# Side-chain swaps in an antibody Fv designed against a DUF4325 protein

The target was a DUF4325 domain-containing protein from the Patescibacteria group, modelled as: MTIQISKYGSLLVSRPAGHDAYLSAKAYLLNDSLDKIELDFSGVEVMTPSWLDEFLTPLKKEYGNKVELKFIENPTVQASLATISASEGK

The starting antibody Fv was: VH: QVQLQQWGAGLLKPSETLSLTCAVYGGSLSGFYWSWIRQPPGKGLEWIGEIDHSGSTNYNPSLKSRVTMSVDTSKNQFSLKVSSVTAADTAVYFCARQRKILKYMDVWGKGTTVTVSS VL: QSVLTQPPSASGTPGQRVSISCSGSSSLREGHPVWWYQQLPGTAPKLLIFLFSRRPSGVPDRFSGSKSGTSASLAISGLRSEDEADYYCAARDSSLQAIVFGTGTKVTVL

Computed backbone of the complex, before any changes:
């Protein structure tokens, strides 16, 4: 399945908004039978590590290698991913 | 800094099982994937698979039927087995730490040369 | 399995710029990241570029990466003898759920 991240907004900046987006995805989109979850970052204008950490970190913890990222060229998306990746293992 | 030390038998006969172990120093197994990569003589890199601290695995489909990876959290180690080896399995085998989100290998072992005799 | 195609070799004299292409599989689709690894003779590979163009700490800025559409490139400016190595691009193939390395490029400093 594909989750369009920009459906949660084009300015994705606060930790509470990221958490709410994760809870919404978990309640309405996600289930145990999924083979692949694609996160499409097209249409995102601004993203912060705080928003992304609240959405992506728990999703990766539950679905692991089933989570795929695409269209991540936006500079703030790249910076947010790099920040979260650097904190892995903490 | 995290360091990886790897060992295992370097000379095998056809049909034997390749077995390699990688020990992790200066860090925990949790929070990362742990991967094996091989390189046949004079050839390129081939990703074999990854394992996390819970024992969850993901293997290269081209090798999946012959590959088993495992983790020993009490020893902070992970291991690779390749069954039914042939000369095509002759390679240098590397263990590596793999980032979970971005999937790149940021720490590598020094490599173990494995030769399968004819 | 997907194959990332690289030229088998590239060469230059000290101070020159050398570029290495990487292309050819669905894993390099528009919007998908690419990584680059350097392998000095007799050593393990080392991460050189991650995502599209980002350098890890300790990688000199004379190494630069770029990606346009389905094609990626690594450039080495101010070529030095210590840059003589094999270079591999890498990407994730989502259909295989696997990491795929490029065919490799041997860089020679003349």
């Amino acid at each position: 399945m594909t989750i369009q991240i920009s459906k949660y907004g084009s300015l994705l900046v606060s930790r509470p908004a990221g958490h709410d987006a994760y809870l919404s995805a978990k309640a309405y989109l996600l289930n145990d039978s999924l083979d692949k979850i694609e996160l499409d970052f097209s249409g995102v204008e601004v993203m912060t590590p705080s928003w992304l950490d609240e959405f992506l970190t728990p999703l990766k913890k539950e679905y692991g290698n089933k989570v795929e990222l695409k269209f991540i060229e936006n500079p703030t998306v790249q910076a947010s991913l790099a920040t979260i990746s650097a904190s892995e293992g903490k | 800094q995290v360091q990886l030390q790897q060992w295992g038998a370097g000379l095998l006969k056809p049909s034997e099982t390749l077995s390699l172990t990688c020990a992790v120093y200066g860090g925990s197994l949790s929070g990362f994937y742990w991967s094996w990569i091989r390189q046949p003589p004079g050839k390129g890199l081939e990703w074999i698979g990854e394992i996390d601290h819970s024992g969850s695995t993901n293997y290269n489909p081209s090798l999946k039927s012959r590959v088993t990876m495992s983790v020993d959290t009490s020893k902070n180690q992970f291991s690779l087995k390749v069954s039914s080896v042939t000369a095509a399995d002759t390679a240098v085998y590397f263990c590596a730490r793999q980032r979970k989100i971005l999937k790149y290998m940021d720490v590598w072992g020094k490599g173990t040369t494995v030769t399968v005799s004819s | 399995q997907s194959v990332l195609t690289q030229p088998p070799s590239a060469s230059g004299t000290p101070g020159q710029r050398v570029s290495i292409s990487c292309s050819g599989s669905s894993s390099l689709r528009e919007g998908h990241p690419v990584w680059w690894y350097q392998q000095l003779p007799g050593t393990a590979p080392k991460l050189l570029i991650f995502l599209f163009s980002r350098r890890p700490s300790g990688v000199p800025d004379r190494f630069s990466g770029s990606k346009s559409g389905t094609s990626a490139s690594l450039a080495i400016s101010g070529l030095r003898s210590e840059d003589e190595a094999d270079y591999y691009c890498a990407a994730r193939d989502s259909s295989l759920q696997a990491i795929v390395f490029g065919t490799g490029t041997k860089v020679t400093v003349l």

The site spanned helical target residues, including K60, L81 and S85, a strand running through V67 to K70, and loops bearing D35, N65, F71 and E88. Numbering is sequential along each chain. All structures and binding outcomes described here were computed rather than measured. Each mutant was compared with the template, the best design up to that point.

## 1. Light-chain G31->D

Light-chain G31->D left the ranking about level. Glycine had formed backbone hydrogen bonds with target F71, I72 and E73. Aspartate traded these for contact with F71 and a salt bridge to target K70, which lost its contact with light-chain H32. The gains and losses may have cancelled.

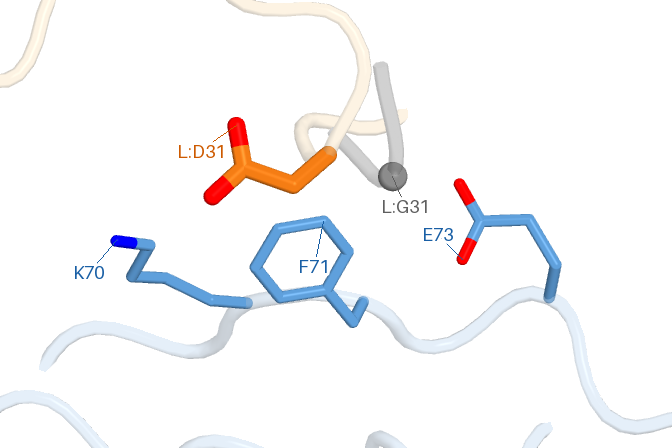
Light-chain G31->D is shown with the old residue gray, the new one orange, and target K70, F71 and E73 blue. Throughout, dashed lines are the polar contacts of just the one model drawn; a bond that most other predictions lack is treated as absent in the text.

## 2. Heavy-chain L102->Y

Heavy-chain L102->Y ranked far worse. In CDR-H3, leucine had rested against target L81 and S85, whereas the mutant could not be placed reliably. A large aromatic ring perhaps did not fit against this helix.

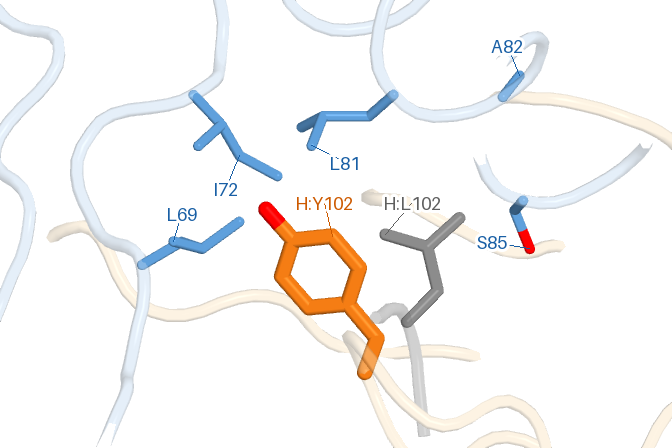
Heavy-chain L102->Y is shown near target L81, A82 and S85.

## 3. Heavy-chain I101->Y

Heavy-chain I101->Y came out behind in the prediction. Tyrosine kept isoleucine's contacts with target L56, I84 and E88, reached K60 and hydrogen-bonded to T57. These additions did not explain the decline, although accommodating the ring may have carried a cost.

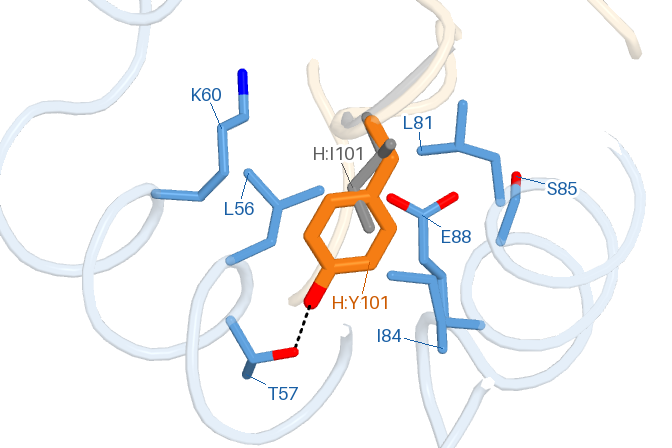
Heavy-chain I101->Y appears among target L56, T57, K60, I84 and E88.

## 4. Light-chain Q97->R

Light-chain Q97->R ranked better and became the template. The CDR-L3 glutamine had only grazed target D35 and N65. Arginine, longer and positively charged, formed a salt bridge with D35 and a hydrogen bond to its backbone. Elsewhere, light-chain E30 gained a backbone bond to target F71.

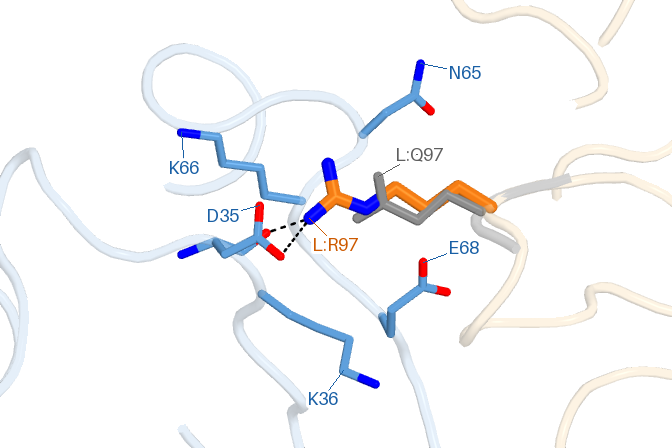
Light-chain Q97->R is drawn beside target D35 and N65.

## 5. Heavy-chain K100->Y

Heavy-chain K100->Y was expected to reduce affinity. Both residues bonded through their backbone to target K60 and E88, and tyrosine added side-chain contact with each. However, the bond between light-chain E30 and target F71 disappeared, suggesting that the ring disturbed the fit elsewhere.

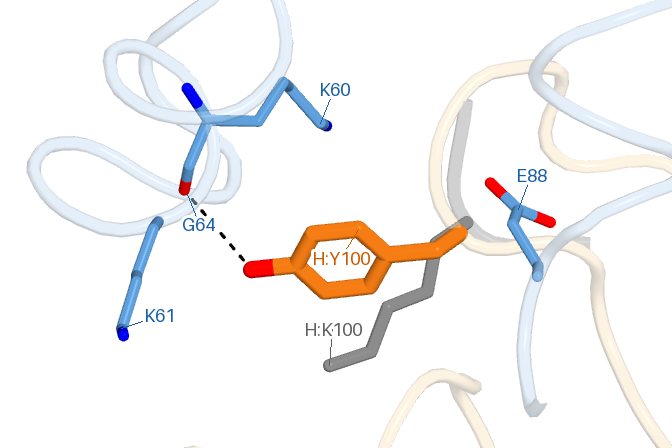
Heavy-chain K100->Y is shown with target K60 and E88.

## 6. Heavy-chain L102->Q

Heavy-chain L102->Q was predicted to be severely damaging. Leucine's contact with target L81 and S85 gave way to a complex with no dependable arrangement. Since both polar glutamine and bulky tyrosine fared badly, this position probably needed leucine's shape as well as its hydrophobicity.

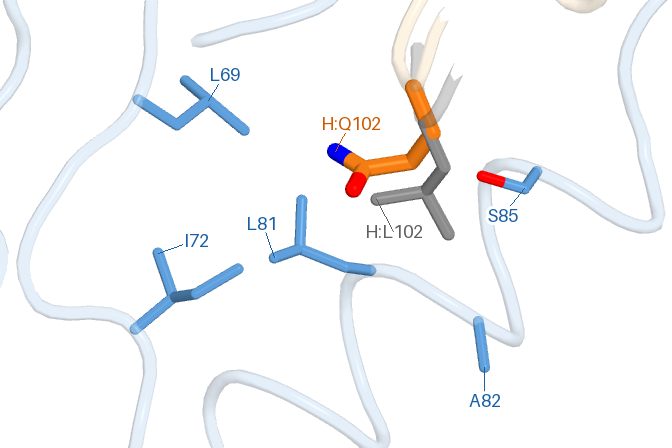
Heavy-chain L102->Q appears near target L69, L81 and S85.

## 7. Heavy-chain K103->R

Heavy-chain K103->R came out ahead in the prediction and was carried forward. Like lysine, the CDR-H3 arginine hydrogen-bonded to target N65 and lay near the similarly charged K60. It also reached the backbone of target V67, plausibly because its guanidinium group offered more widely spread hydrogen-bond donors.

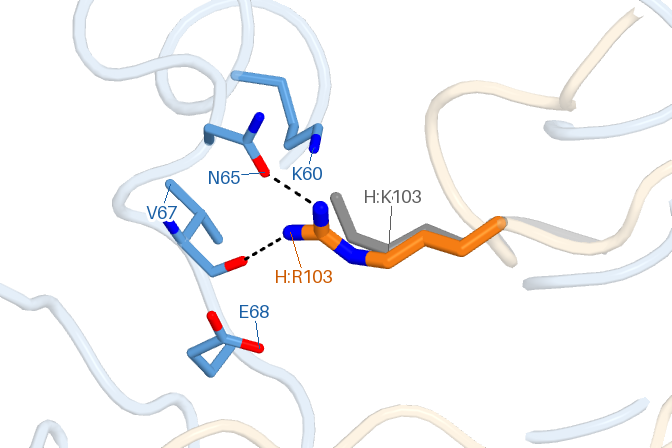
Heavy-chain K103->R is drawn with target K60, N65 and V67.

## 8. Heavy-chain R99->K

The heavy-chain R99->K mutant ranked worse. Lysine preserved this CDR-H3 position's salt bridge to target E88 and hydrogen bond to the S85 backbone, and also leaned against S85. The contacts offered no clear cause, but positive charge alone was apparently insufficient.

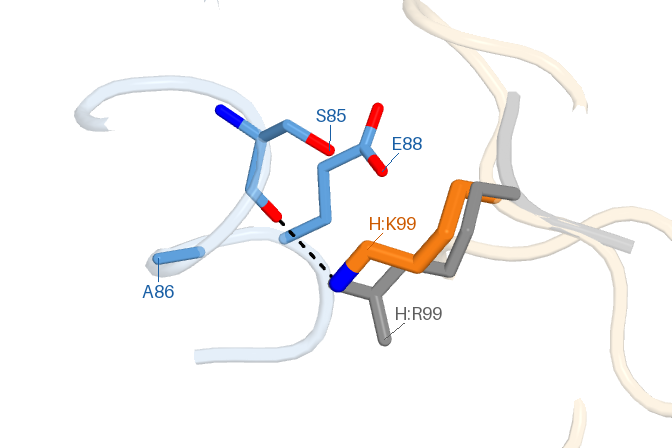
Heavy-chain R99->K is shown beside target S85, A86 and E88.

## 9. Light-chain E30->L

Light-chain E30->L was predicted to be tolerated, without displacing the template. Leucine removed a CDR-L1 negative charge near target E38, kept the backbone bond to F71 and settled against that residue. Any relief of repulsion seemed to matter little.

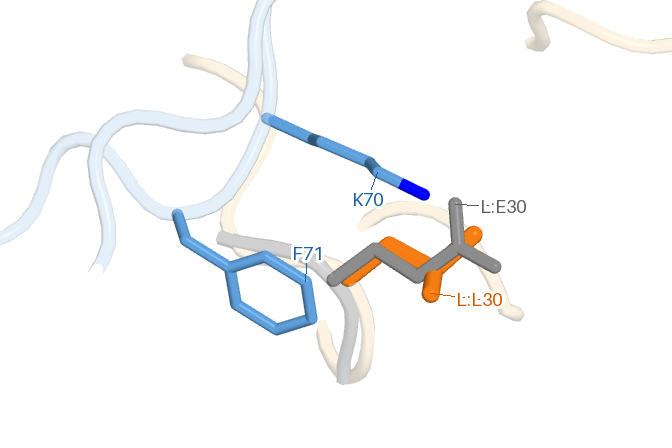
Light-chain E30->L appears with target K70 and F71.

## 10. Heavy-chain R103->G

With heavy-chain R103->G, predicted affinity fell. Glycine lost arginine's hydrogen bonds to target N65 and V67, while light-chain R92 lost its salt bridge to target E68 and light-chain S94 its contact there. New packing elsewhere did not compensate, suggesting that the long side chain helped seat both chains.

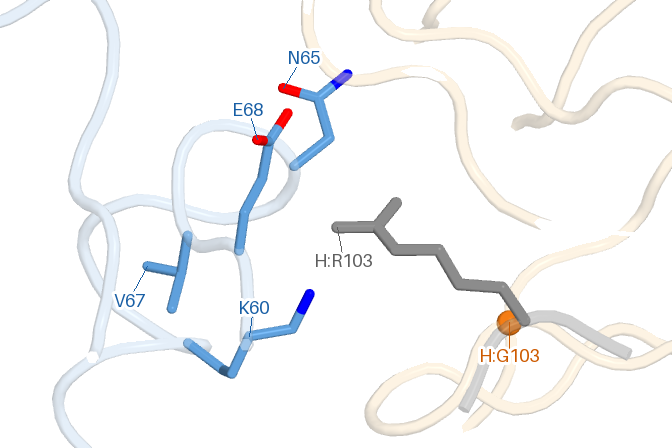
Heavy-chain R103->G is shown near target N65, V67 and E68.

## 11. Light-chain R29->W

Light-chain R29->W ranked about the same as the template. Arginine had only brushed target F71, and tryptophan found no lasting partner, consistent with a peripheral position. Neighbouring light-chain E30 and G31 lost backbone bonds to target F71 and I72, without evident net cost.

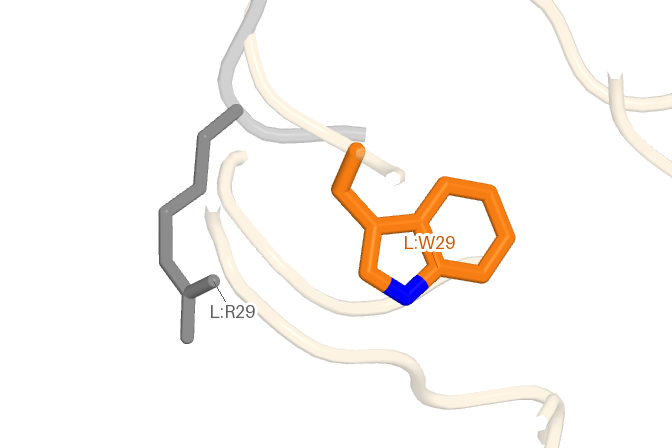
Light-chain R29->W is shown with no target residue close enough to draw.

## 12. Light-chain S94->K

Light-chain S94->K fell far behind in the prediction. Lysine kept the CDR-L3 serine's contact with target E68 and gained a salt bridge to E38. However, light-chain G31 and H32 lost hydrogen bonds to the target backbone, and heavy-chain N58 lost its packing against target N65. The longer side chain may have shifted the whole interface.

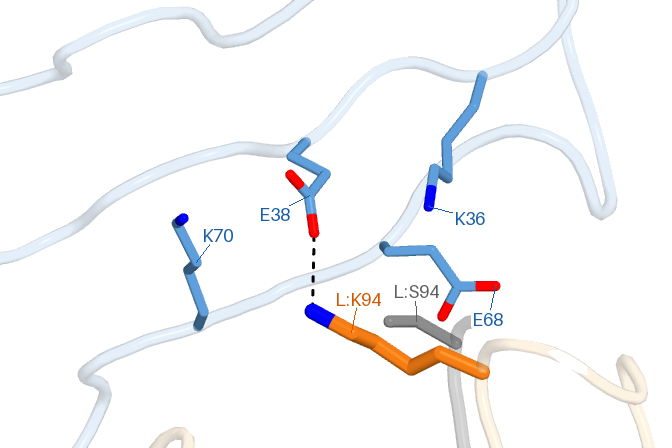
Light-chain S94->K appears among target K36, E38, E68 and K70.

## 13. Light-chain R97->Q

The reverse swap, light-chain R97->Q, scarcely altered the ranking, so arginine stayed. Glutamine gave up the bonds to target D35, while heavy-chain R103 gained one to the backbone of target N65. That may have compensated, making the earlier advantage of arginine dependent on its surroundings.

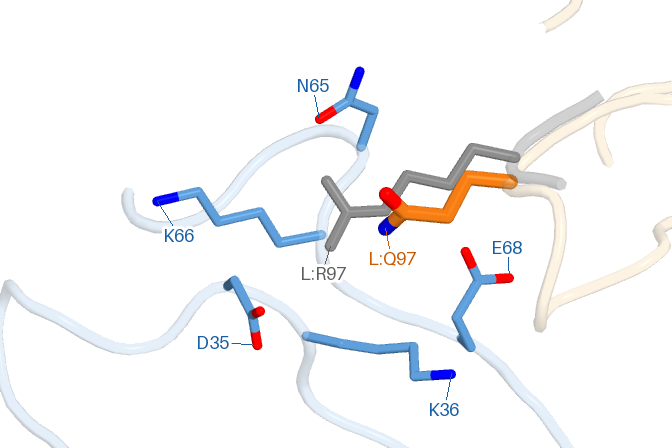
Light-chain R97->Q is drawn near target D35, K36 and N65.

## 14. Heavy-chain Y33->F

Heavy-chain Y33->F was predicted to be damaging. The CDR-H1 tyrosine had made only glancing contact with target K60, G64 and N65, and phenylalanine held none steadily. Heavy-chain E50 and R103 both lost hydrogen bonds to target N65, so the hydroxyl probably helped organise this polar cluster.

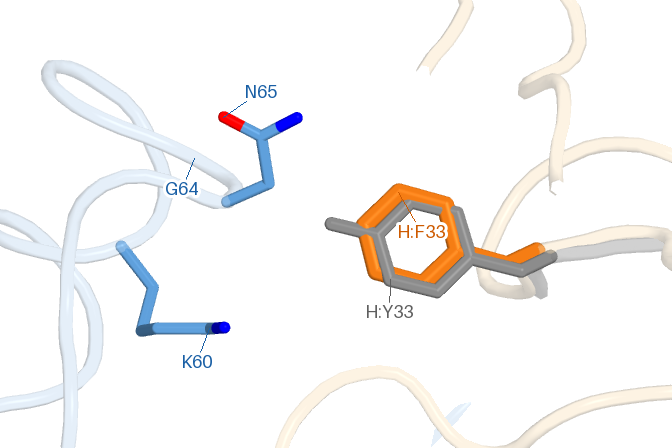
Heavy-chain Y33->F is shown with target K60, G64 and N65.

## 15. Light-chain G31->Q

Light-chain G31->Q came out level in the prediction and was not kept. Glycine's backbone bond to target I72 was replaced by contact with F71 and E73. As with aspartate, a side chain seemed able to offset lost backbone bonding.

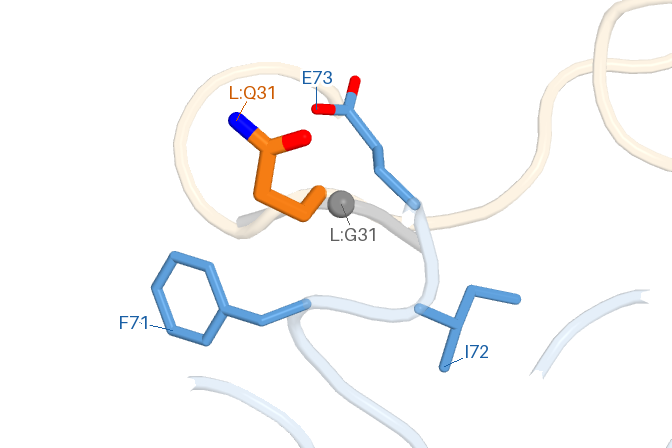
Light-chain G31->Q appears beside target F71, I72 and E73.

## 16. Light-chain R54->N

Little change in affinity was expected from light-chain R54->N, and the template stood. The CDR-L2 arginine had lain against target A82, whereas the shorter asparagine only skimmed Q78 and A82. That contact appeared dispensable.

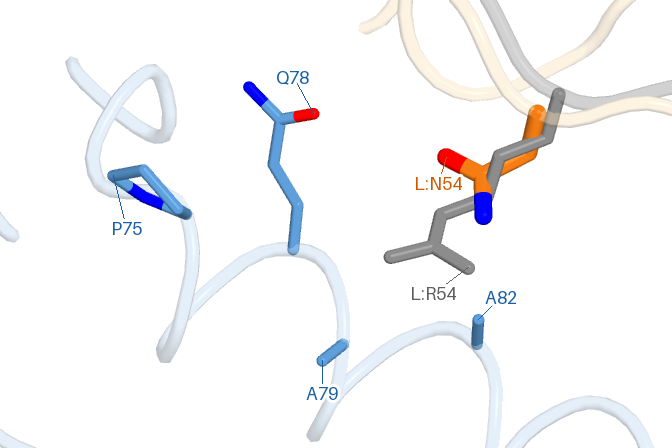
Light-chain R54->N is drawn with target Q78, A79 and A82.

## 17. Heavy-chain E50->Q

Heavy-chain E50->Q was predicted to be advantageous and entered the template. This CDR-H2 position kept its hydrogen bond to target N65. Heavy-chain N58 gained another to N65, and heavy-chain Y33 and R103 gained bonds to its backbone. A neutral amide, able both to donate and to accept, may have suited the cluster better than a carboxylate.

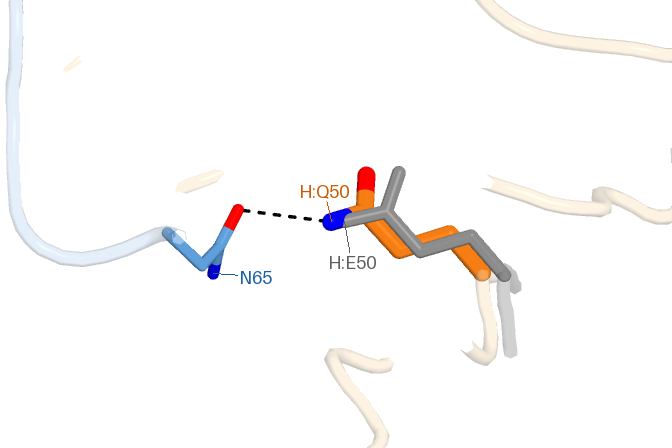
Heavy-chain E50->Q is shown beside target N65.

## 18. Light-chain S94->G

Light-chain S94->G ranked far worse. In this template, serine hydrogen-bonded to target E38, bonded through its backbone to K36 and rested against E68. Glycine retained only faint contact, and heavy-chain R103 lost a salt bridge to target E68. Together with the lysine mutant, this suggested a need for a small polar side chain.

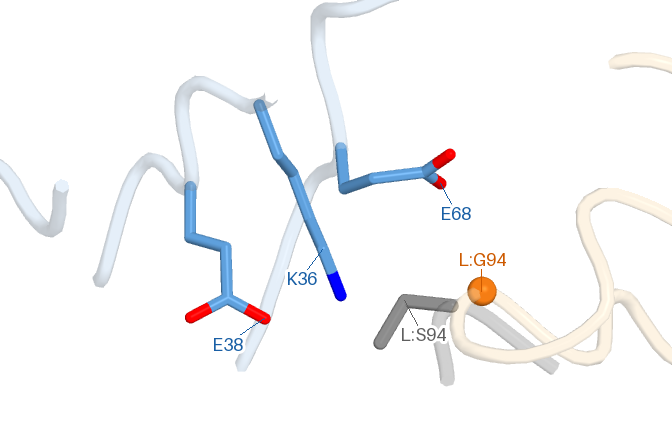
Light-chain S94->G appears with target K36, E38 and E68.

## The final design and the target's preferences

The best design combined light-chain Q97->R with heavy-chain K103->R and E50->Q. It ranked far better than the start, and its interface was predicted with confidence.

Its sequence was: VH: QVQLQQWGAGLLKPSETLSLTCAVYGGSLSGFYWSWIRQPPGKGLEWIGQIDHSGSTNYNPSLKSRVTMSVDTSKNQFSLKVSSVTAADTAVYFCARQRKILRYMDVWGKGTTVTVSS VL: QSVLTQPPSASGTPGQRVSISCSGSSSLREGHPVWWYQQLPGTAPKLLIFLFSRRPSGVPDRFSGSKSGTSASLAISGLRSEDEADYYCAARDSSLRAIVFGTGTKVTVL

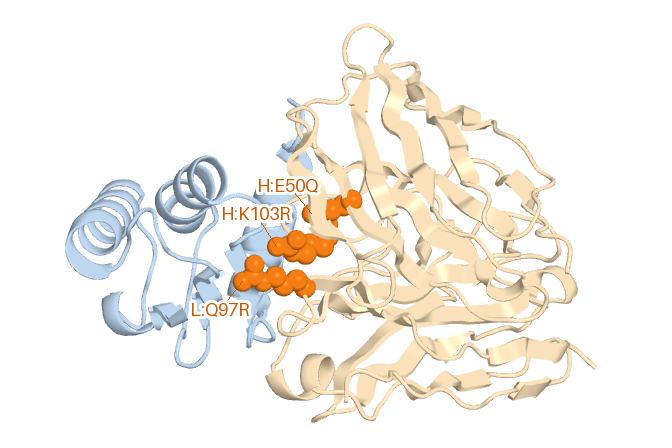
The final complex is shown with the target pale blue, the binder pale orange and the side chains that differ from the start as orange spheres.

Against the target's helices, the predictions favoured aliphatic residues at heavy-chain I101 and especially L102, with arginine at heavy-chain 99 facing target E88. Around target N65, they favoured a hydrogen-bond network built on the heavy-chain Y33 hydroxyl, Q50 amide and R103 guanidinium. Near target E38 and E68, small, polar light-chain S94 was strongly preferred. Light-chain R97, facing target D35, helped in one template but made little difference in a later one, while light-chain positions 29, 30, 31 and 54 tolerated the swaps tried.

The predictions argued against tyrosine at heavy-chain 100 to 102, glutamine at 102, lysine at 99, and removal of the polar groups at 33 or 103, as well as lysine or glycine at light-chain 94. An added local contact was no guarantee of a better ranking, particularly when established hydrogen bonds were lost elsewhere.